# A two-helix face on a guanylate kinase-like domain

## The starting design and how it sat

The target was the guanylate kinase-like domain-containing protein from Absicoccus, whose family is named for enzymes that pass phosphate from ATP to GMP. The binder was a minibinder of 63 residues. All the structures and binding effects described here were computed, not measured, and whether any design really binds is unknown.

Target: MSLIVLCGYSGSGKTTIANVLQEKYGYHRIITYTTRPKREQEVNGKDYHFISEEEFKQMIHQDFFFEWTYFNDAYYGSLKRDYQQEKAVVILDPTGVKKIVEMDPDCMVFELCISKELAIKRLKQRKENIEKRRCKDEEAFAQLNSLRNRIILIPIEENDTVEDVVKKIKKKRIIKV

Starting design: QSEAFRRLFQQVRLNAEENPTPKLLRDLMAIARAVEKETEDPDIKRQARSAYRFVRRILRKNQ

Predicted starting complex, target first:
Amino acid sequence: MSLIVLCGYSGSGKTTIANVLQEKYGYHRIITYTTRPKREQEVNGKDYHFISEEEFKQMIHQDFFFEWTYFNDAYYGSLKRDYQQEKAVVILDPTGVKKIVEMDPDCMVFELCISKELAIKRLKQRKENIEKRRCKDEEAFAQLNSLRNRIILIPIEENDTVEDVVKKIKKKRIIKV
Amino acid sequence: QSEAFRRLFQQVRLNAEENPTPKLLRDLMAIARAVEKETEDPDIKRQARSAYRFVRRILRKNQ
């Protein structure tokens, strides 16, 4: 099974890259289950599978999850059955990245690396709470310092197209394979 | 079957260490207890008890 794991700060373009991998390159999109409340702009089954905490804990008990974590007063997890695809892409936060590396040592993890200035620019365009998002990202991504040799850095330049970024990912996969 | 529960209890231990909040730790202890109670496999019972005690130790240290 060929698995692409994407991570990166808010504003790095993870969702857009995952969408292109799904739509143009035939990757199965693994959608995370979460117990946090759905935001108004979010779509159930696309951004996350939003379920109750009771349902999530029952699924843990039944061993349905390939990986799961507790972060910011909510559970997050992805199902074992979603990893039974020929090729797949999943977006994970740093805690999820640490868990998936432990559980699948052969997975490939790509961090989309974007400058602070560019990330802030994109967050303003989306009317996000910039300071809160940056603070949480800095805290969370510090966890990955111990995994530097397992994480493939993909630099995101201001003039990169989505296809430019996808080509960087595919090139790094070939060299590492 | 014993291998599947080994992965579950590995995840329980990892989450307990990564996020030792009282709520999570109590949830994890309840999950371990439920597995121990429902299984008839002595190896799985042993793994569940071990995971429960591990999580409880973290909860006590963080109180």

Two binder helices formed the interface. On helix 1, L8 packed on the target's I60, Q11 and N15 hydrogen-bonded along the target strand at W68 and Y70, V12 packed on W68, and E18 formed a salt bridge with K98. On helix 2, K23 paired with E53 and D27 with K57, L24 packed on Y70 and Y75, L28 on W68 and I31 on I60, while E38 hydrogen-bonded to H61.

## Helix 1 beside W68 and K99

The first variant carried L14S. L14, on helix 1, had only slight contact with the target's K99 and E102. The mutation was computed to be favorable, and S14 joined the parent sequence. The new serine hydrogen-bonded to K99, perhaps a better use of this spot than a greasy side chain with little to pack against.

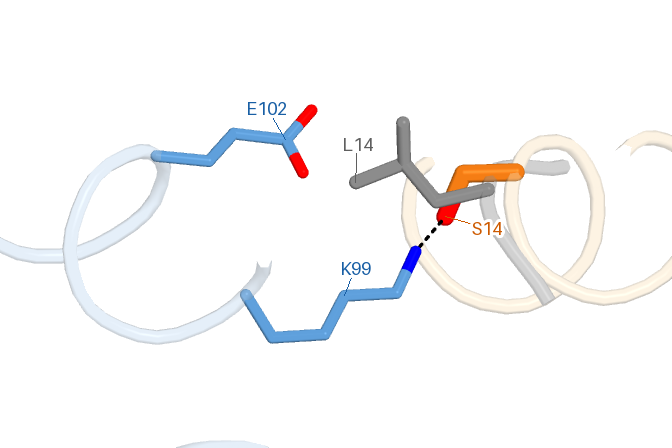
Close-up of L14S, with the old side chain gray, the new one orange and the target's K99 and E102 blue. Dashes in these pictures mark polar contacts in a single prediction; a bond that most other predictions lack is treated as absent in the text.

Next came Q11E, one turn earlier on helix 1. Q11 hydrogen-bonded to the backbone of W68 and packed on W68 and M103. Predicted affinity was much lower, so Q11 stayed. E11 turned to K99 and formed a salt bridge there, but its contacts with W68 were gone, as was V12's packing on W68. The new charge pair probably did not repay those losses.

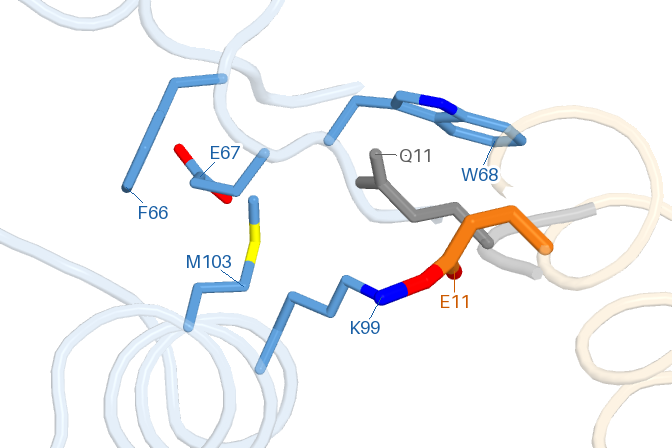
Close-up of Q11E with the target's F66, E67, W68, K99 and M103.

N15Y altered the residue whose side chain hydrogen-bonded to the backbone of W68 and Y70 while packing on W68. This variant was computed to be strongly unfavorable, and N15 was kept. The model gave no placement of Y15 clear enough to read contacts from. Tyrosine's bulk may not have suited a place filled by a small polar side chain.

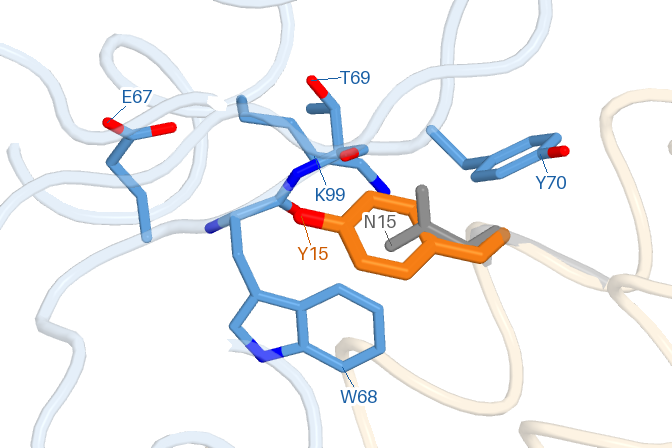
Close-up of N15Y, laid onto the earlier design's pose, with the target's E67, W68, T69, Y70 and K99.

## Helix 2 near K57, and the start of helix 1 near D63

D27Y moved to helix 2. D27 formed a salt bridge with K57 and a hydrogen bond with Y75, though it also sat near the like-charged E53. Predicted affinity was far lower, and the parent sequence was unchanged. No reliable position emerged for Y27; what is certain is that tyrosine lacks the negative charge that had paired with K57, a likely part of the cost.

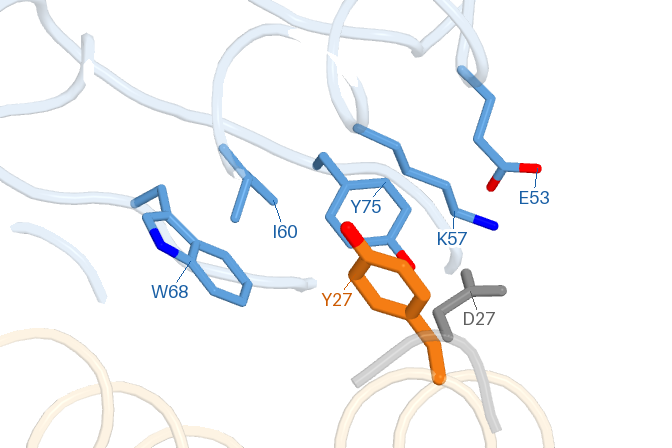
Close-up of D27Y with the target's E53, K57, I60, W68 and Y75.

Two mutations then came together at the start of helix 1, A4S and F5R. A4 had only grazed D63, while F5 packed on it. The pair was computed to be favorable, and both were carried forward. S4 hydrogen-bonded to D63 and R5 to the backbone of H61, although Q11 lost its packing on M103 and A34 its packing on H61. Polar side chains may suit this polar patch better, but the two effects cannot be separated.

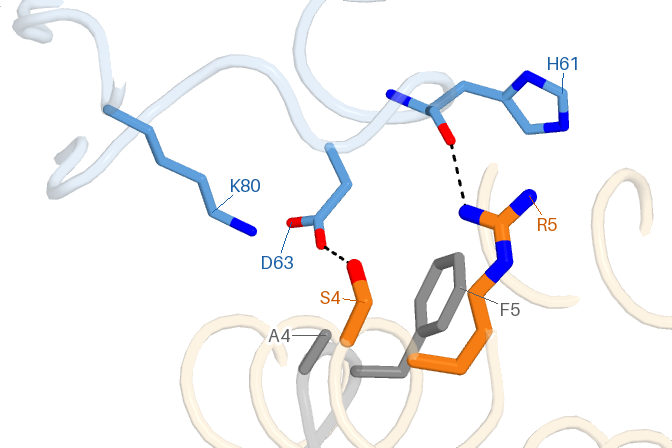
Close-up of A4S and F5R with the target's H61, D63 and K80.

The following variant paired R5A with L24I. R5 held the backbone of H61, and L24, on helix 2, packed on Y70 and Y75. Predicted affinity was much lower, and neither mutation was kept. A5 had no steady contact with the target, and I24 kept Y70 but lost Y75. Either loss could have contributed; the pair does not show which mattered more.

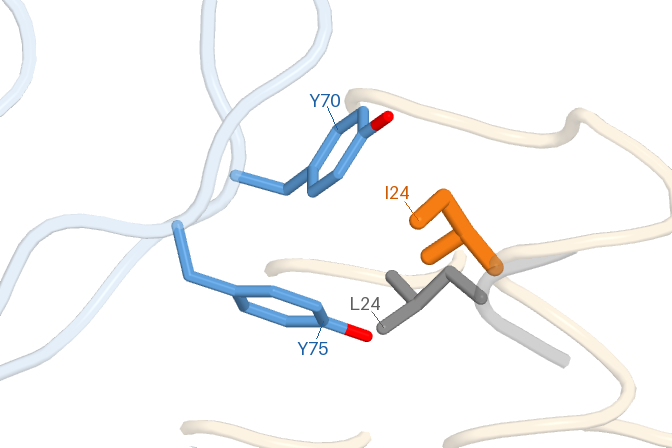
Close-up of L24I with the target's Y70 and Y75.

## Both helices, from K57 to Y70

D27E returned to the residue bonded to K57 and Y75, this time keeping its negative charge. It was nevertheless computed to be strongly unfavorable, and D27 remained. The pose of E27 was too uncertain to interpret. Since the charge was the same, the longer side chain is the likelier source of trouble.

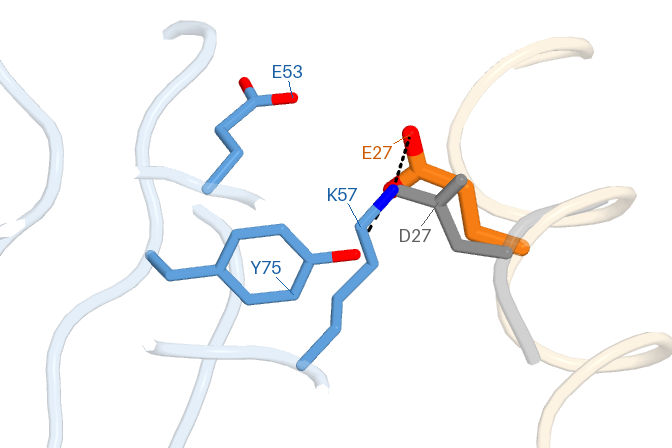
Close-up of D27E with the target's E53, K57 and Y75.

N15I replaced the asparagine that was hydrogen-bonded to the backbone of W68 and packed on W68. Predicted affinity dropped a great deal, and N15 stayed in the parent sequence. Again the new side chain could not be placed with confidence. Isoleucine's side chain cannot hydrogen-bond, which probably left the strand's backbone without its partner.

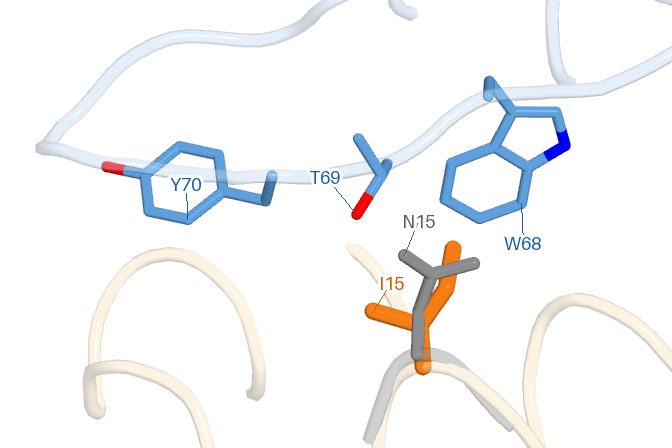
Close-up of N15I, laid onto the earlier design's pose, with the target's W68, T69 and Y70.

L8Q changed a helix 1 residue that packed on I60. The variant was computed to be far less favorable than its parent, so L8 was retained. Q8 had no dependable modelled position. A polar side chain facing the greasy I60 is a plausible reason.

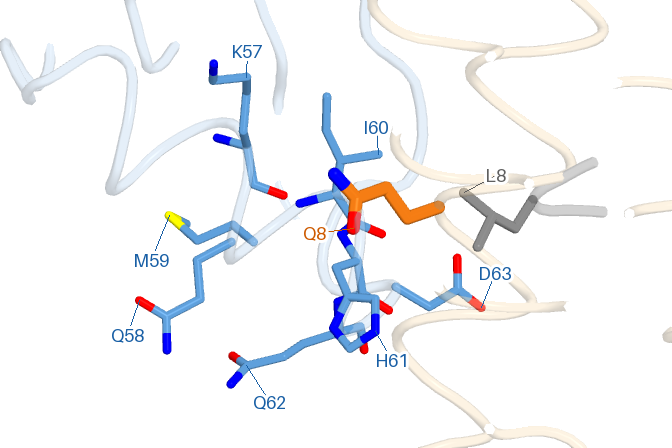
Close-up of L8Q, laid onto the earlier design's pose, with the target's K57, Q58, M59, I60, H61, Q62 and D63.

L24K put a positive charge where leucine packed on Y70 and Y75. Predicted affinity was far lower, and L24 was kept. K24 still packed on Y70 but not on Y75, and N19 lost its hydrogen bond to the backbone of Y70, while R7 gained one to the backbone of F66. A charged side chain was probably a poor substitute for leucine between two aromatic rings.

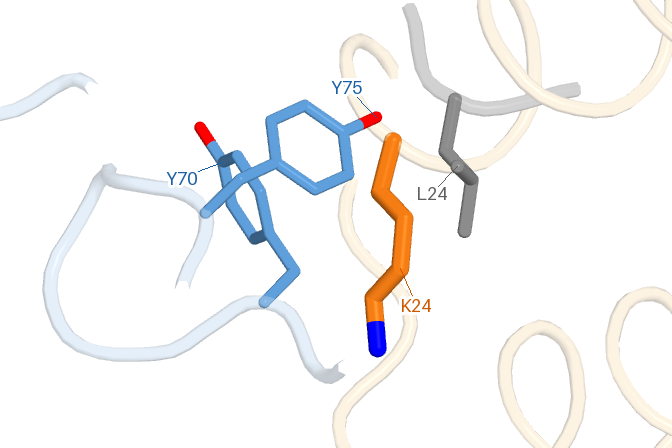
Close-up of L24K with the target's Y70 and Y75.

## Around W68 and H61

S4W and Q11V were tried together. S4 hydrogen-bonded to D63; Q11 hydrogen-bonded to W68 and packed on it. Predicted affinity was lower, and both mutations were dropped. W4 packed on Q62 and D63, and V11 still packed on W68 but had no hydrogen bond. N15 also lost its bond to the backbone of W68. Lost polar contacts may explain the result, though the share of each mutation is unknown.

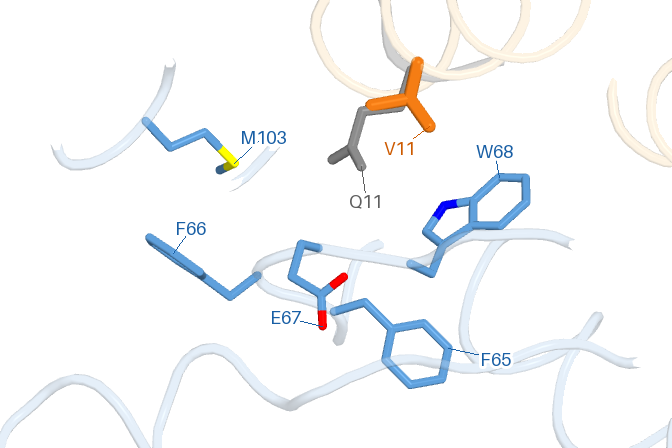
Close-up of Q11V with the target's F65, F66, E67, W68 and M103.

A34Q sat on helix 2, where A34 had only light contact with H61. Predicted affinity was essentially unchanged, and A34 stayed. Q34 packed on H61, but L8 no longer packed on I60, so a gain and a loss may have offset each other.

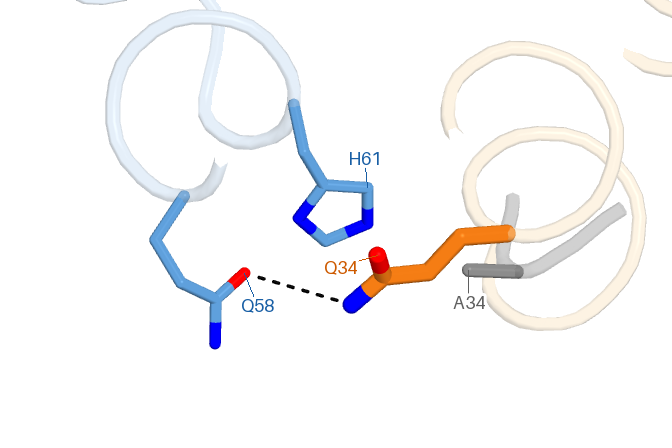
Close-up of A34Q with the target's Q58 and H61.

Q11W came with E38Q. Q11 hydrogen-bonded to W68 and packed on it, and E38 hydrogen-bonded to H61. The pair was computed to be strongly unfavorable, and neither was carried forward. Yet W11 bonded to the backbone of W68 and packed on W68, K99 and M103, while Q38 kept its bond to H61 and packed there too. V12 and N15 lost contacts with W68, perhaps because of tryptophan's bulk, but the contacts do not fully explain so large a drop.

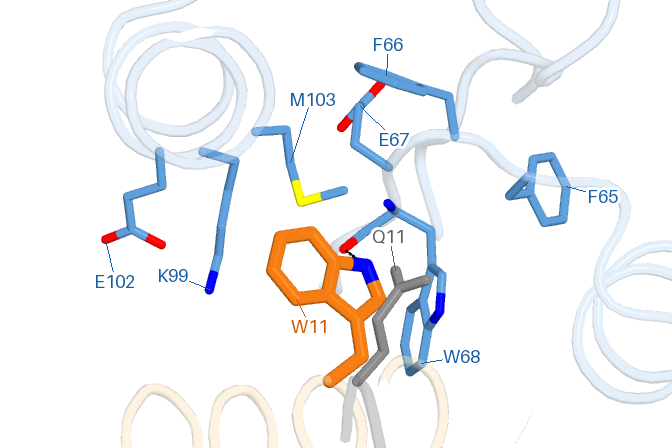
Close-up of Q11W with the target's F65, F66, E67, W68, K99, E102 and M103.

## The K98 and K99 edge, and Y70 again

S14W revisited helix 1 near K99, which S14 by now only lightly touched. Predicted affinity was higher, and W14 entered the parent sequence. It packed on T69, T95, K98 and K99, and Q11 gained a hydrogen bond to the backbone of F66 and packing on K99. The large aromatic side chain probably covered surface that serine was too small to reach.

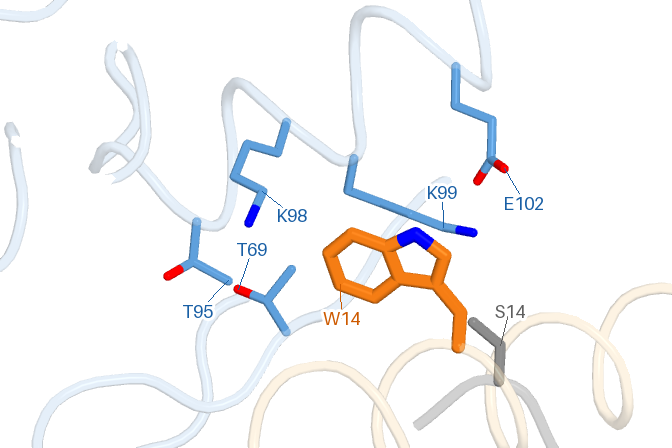
Close-up of S14W with the target's T69, T95, K98, K99 and E102.

E18Y replaced the glutamate paired with K98. The mutation was computed to be unfavorable, and E18 was kept. Y18 packed on T95 and hydrogen-bonded to Q143, but W14 lost its packing on T69. Losing the opposite charge beside K98 probably outweighed the new contacts.

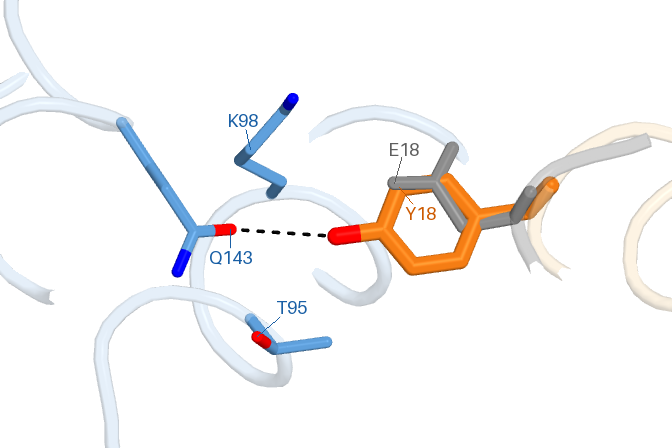
Close-up of E18Y with the target's T95, K98 and Q143.

L24E placed a negative charge where leucine packed on Y70 and Y75. Predicted affinity fell sharply, and L24 remained. E24 touched only Y70, and both N15 and N19 lost hydrogen bonds to that residue's backbone. As with lysine, a charge seemed ill suited to this aromatic site.

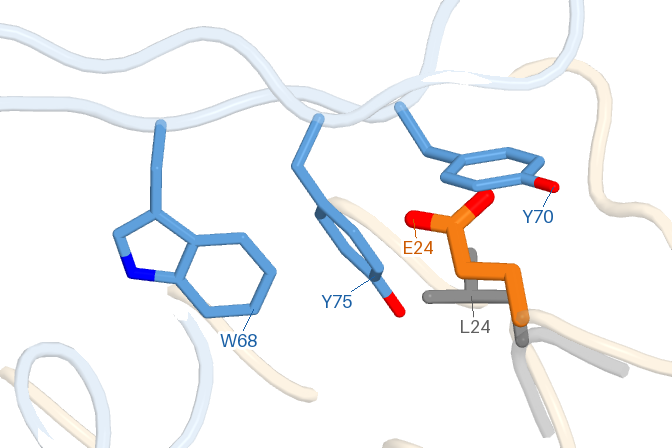
Close-up of L24E with the target's W68, Y70 and Y75.

Q11I tested a greasy side chain at position 11 alone. Q11 now hydrogen-bonded to W68 and to the backbone of F66 and W68, and packed on W68 and K99. Predicted affinity was lower, and Q11 stayed. I11 packed on W68, K99 and M103 but could not replace the hydrogen bonds, the likeliest reason for the decline.

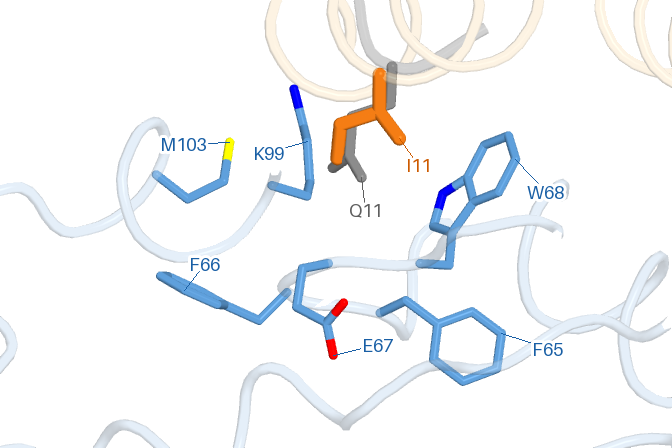
Close-up of Q11I with the target's F65, F66, E67, W68, K99 and M103.

## The final complex

The best design overall was the one that gained S14W. It differed from the start by A4S, F5R and L14W, and its predicted affinity was far higher.

Final design: QSESRRRLFQQVRWNAEENPTPKLLRDLMAIARAVEKETEDPDIKRQARSAYRFVRRILRKNQ

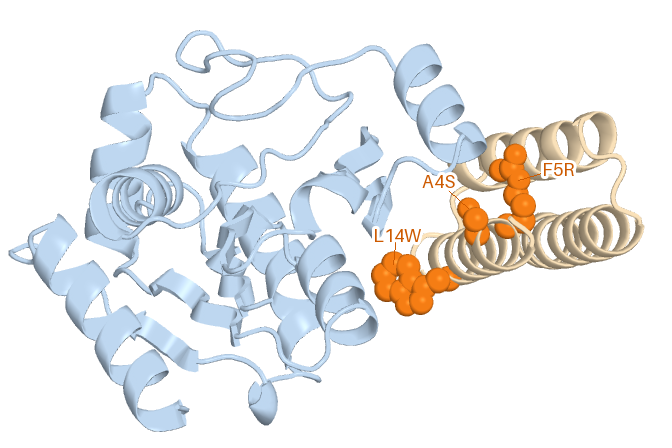
The whole final complex, target pale blue and binder pale orange, with the side chains that differ from the start as orange spheres.

## What this target wants from a binder

The predictions favored polar, uncharged side chains along the strand from F66 to Y70. At position 11, glutamine did best: glutamate and isoleucine each lowered predicted affinity alone, as did valine and tryptophan in pairs. At position 15, asparagine was preferred to both tyrosine and isoleucine.

Leucine suited two greasy contacts: position 8 against I60, where glutamine did poorly, and position 24 between Y70 and Y75. There lysine and glutamate were each strongly unfavorable, and isoleucine fared badly alongside R5A. All three lost the contact with Y75.

Charge had to match in both sign and fit. Aspartate at 27 faced K57, and even glutamate was a poor replacement. Glutamate at 18 suited K98 better than tyrosine did, but glutamate at 11 was costly despite pairing with K99.

At position 14, serine improved on leucine and tryptophan improved on serine, favoring a broad aromatic side chain over T69, T95, K98 and K99. Near D63 and H61, serine at 4 and arginine at 5 helped as a pair; their separate worth remains open. Position 34 mattered little.

The predictions therefore advise against giving up the hydrogen bonds at W68 and Y70 for greasy bulk, and against placing charge between Y70 and Y75. V12, N19, K23, L28 and I31 also touched the target but were never varied, so their importance is untested.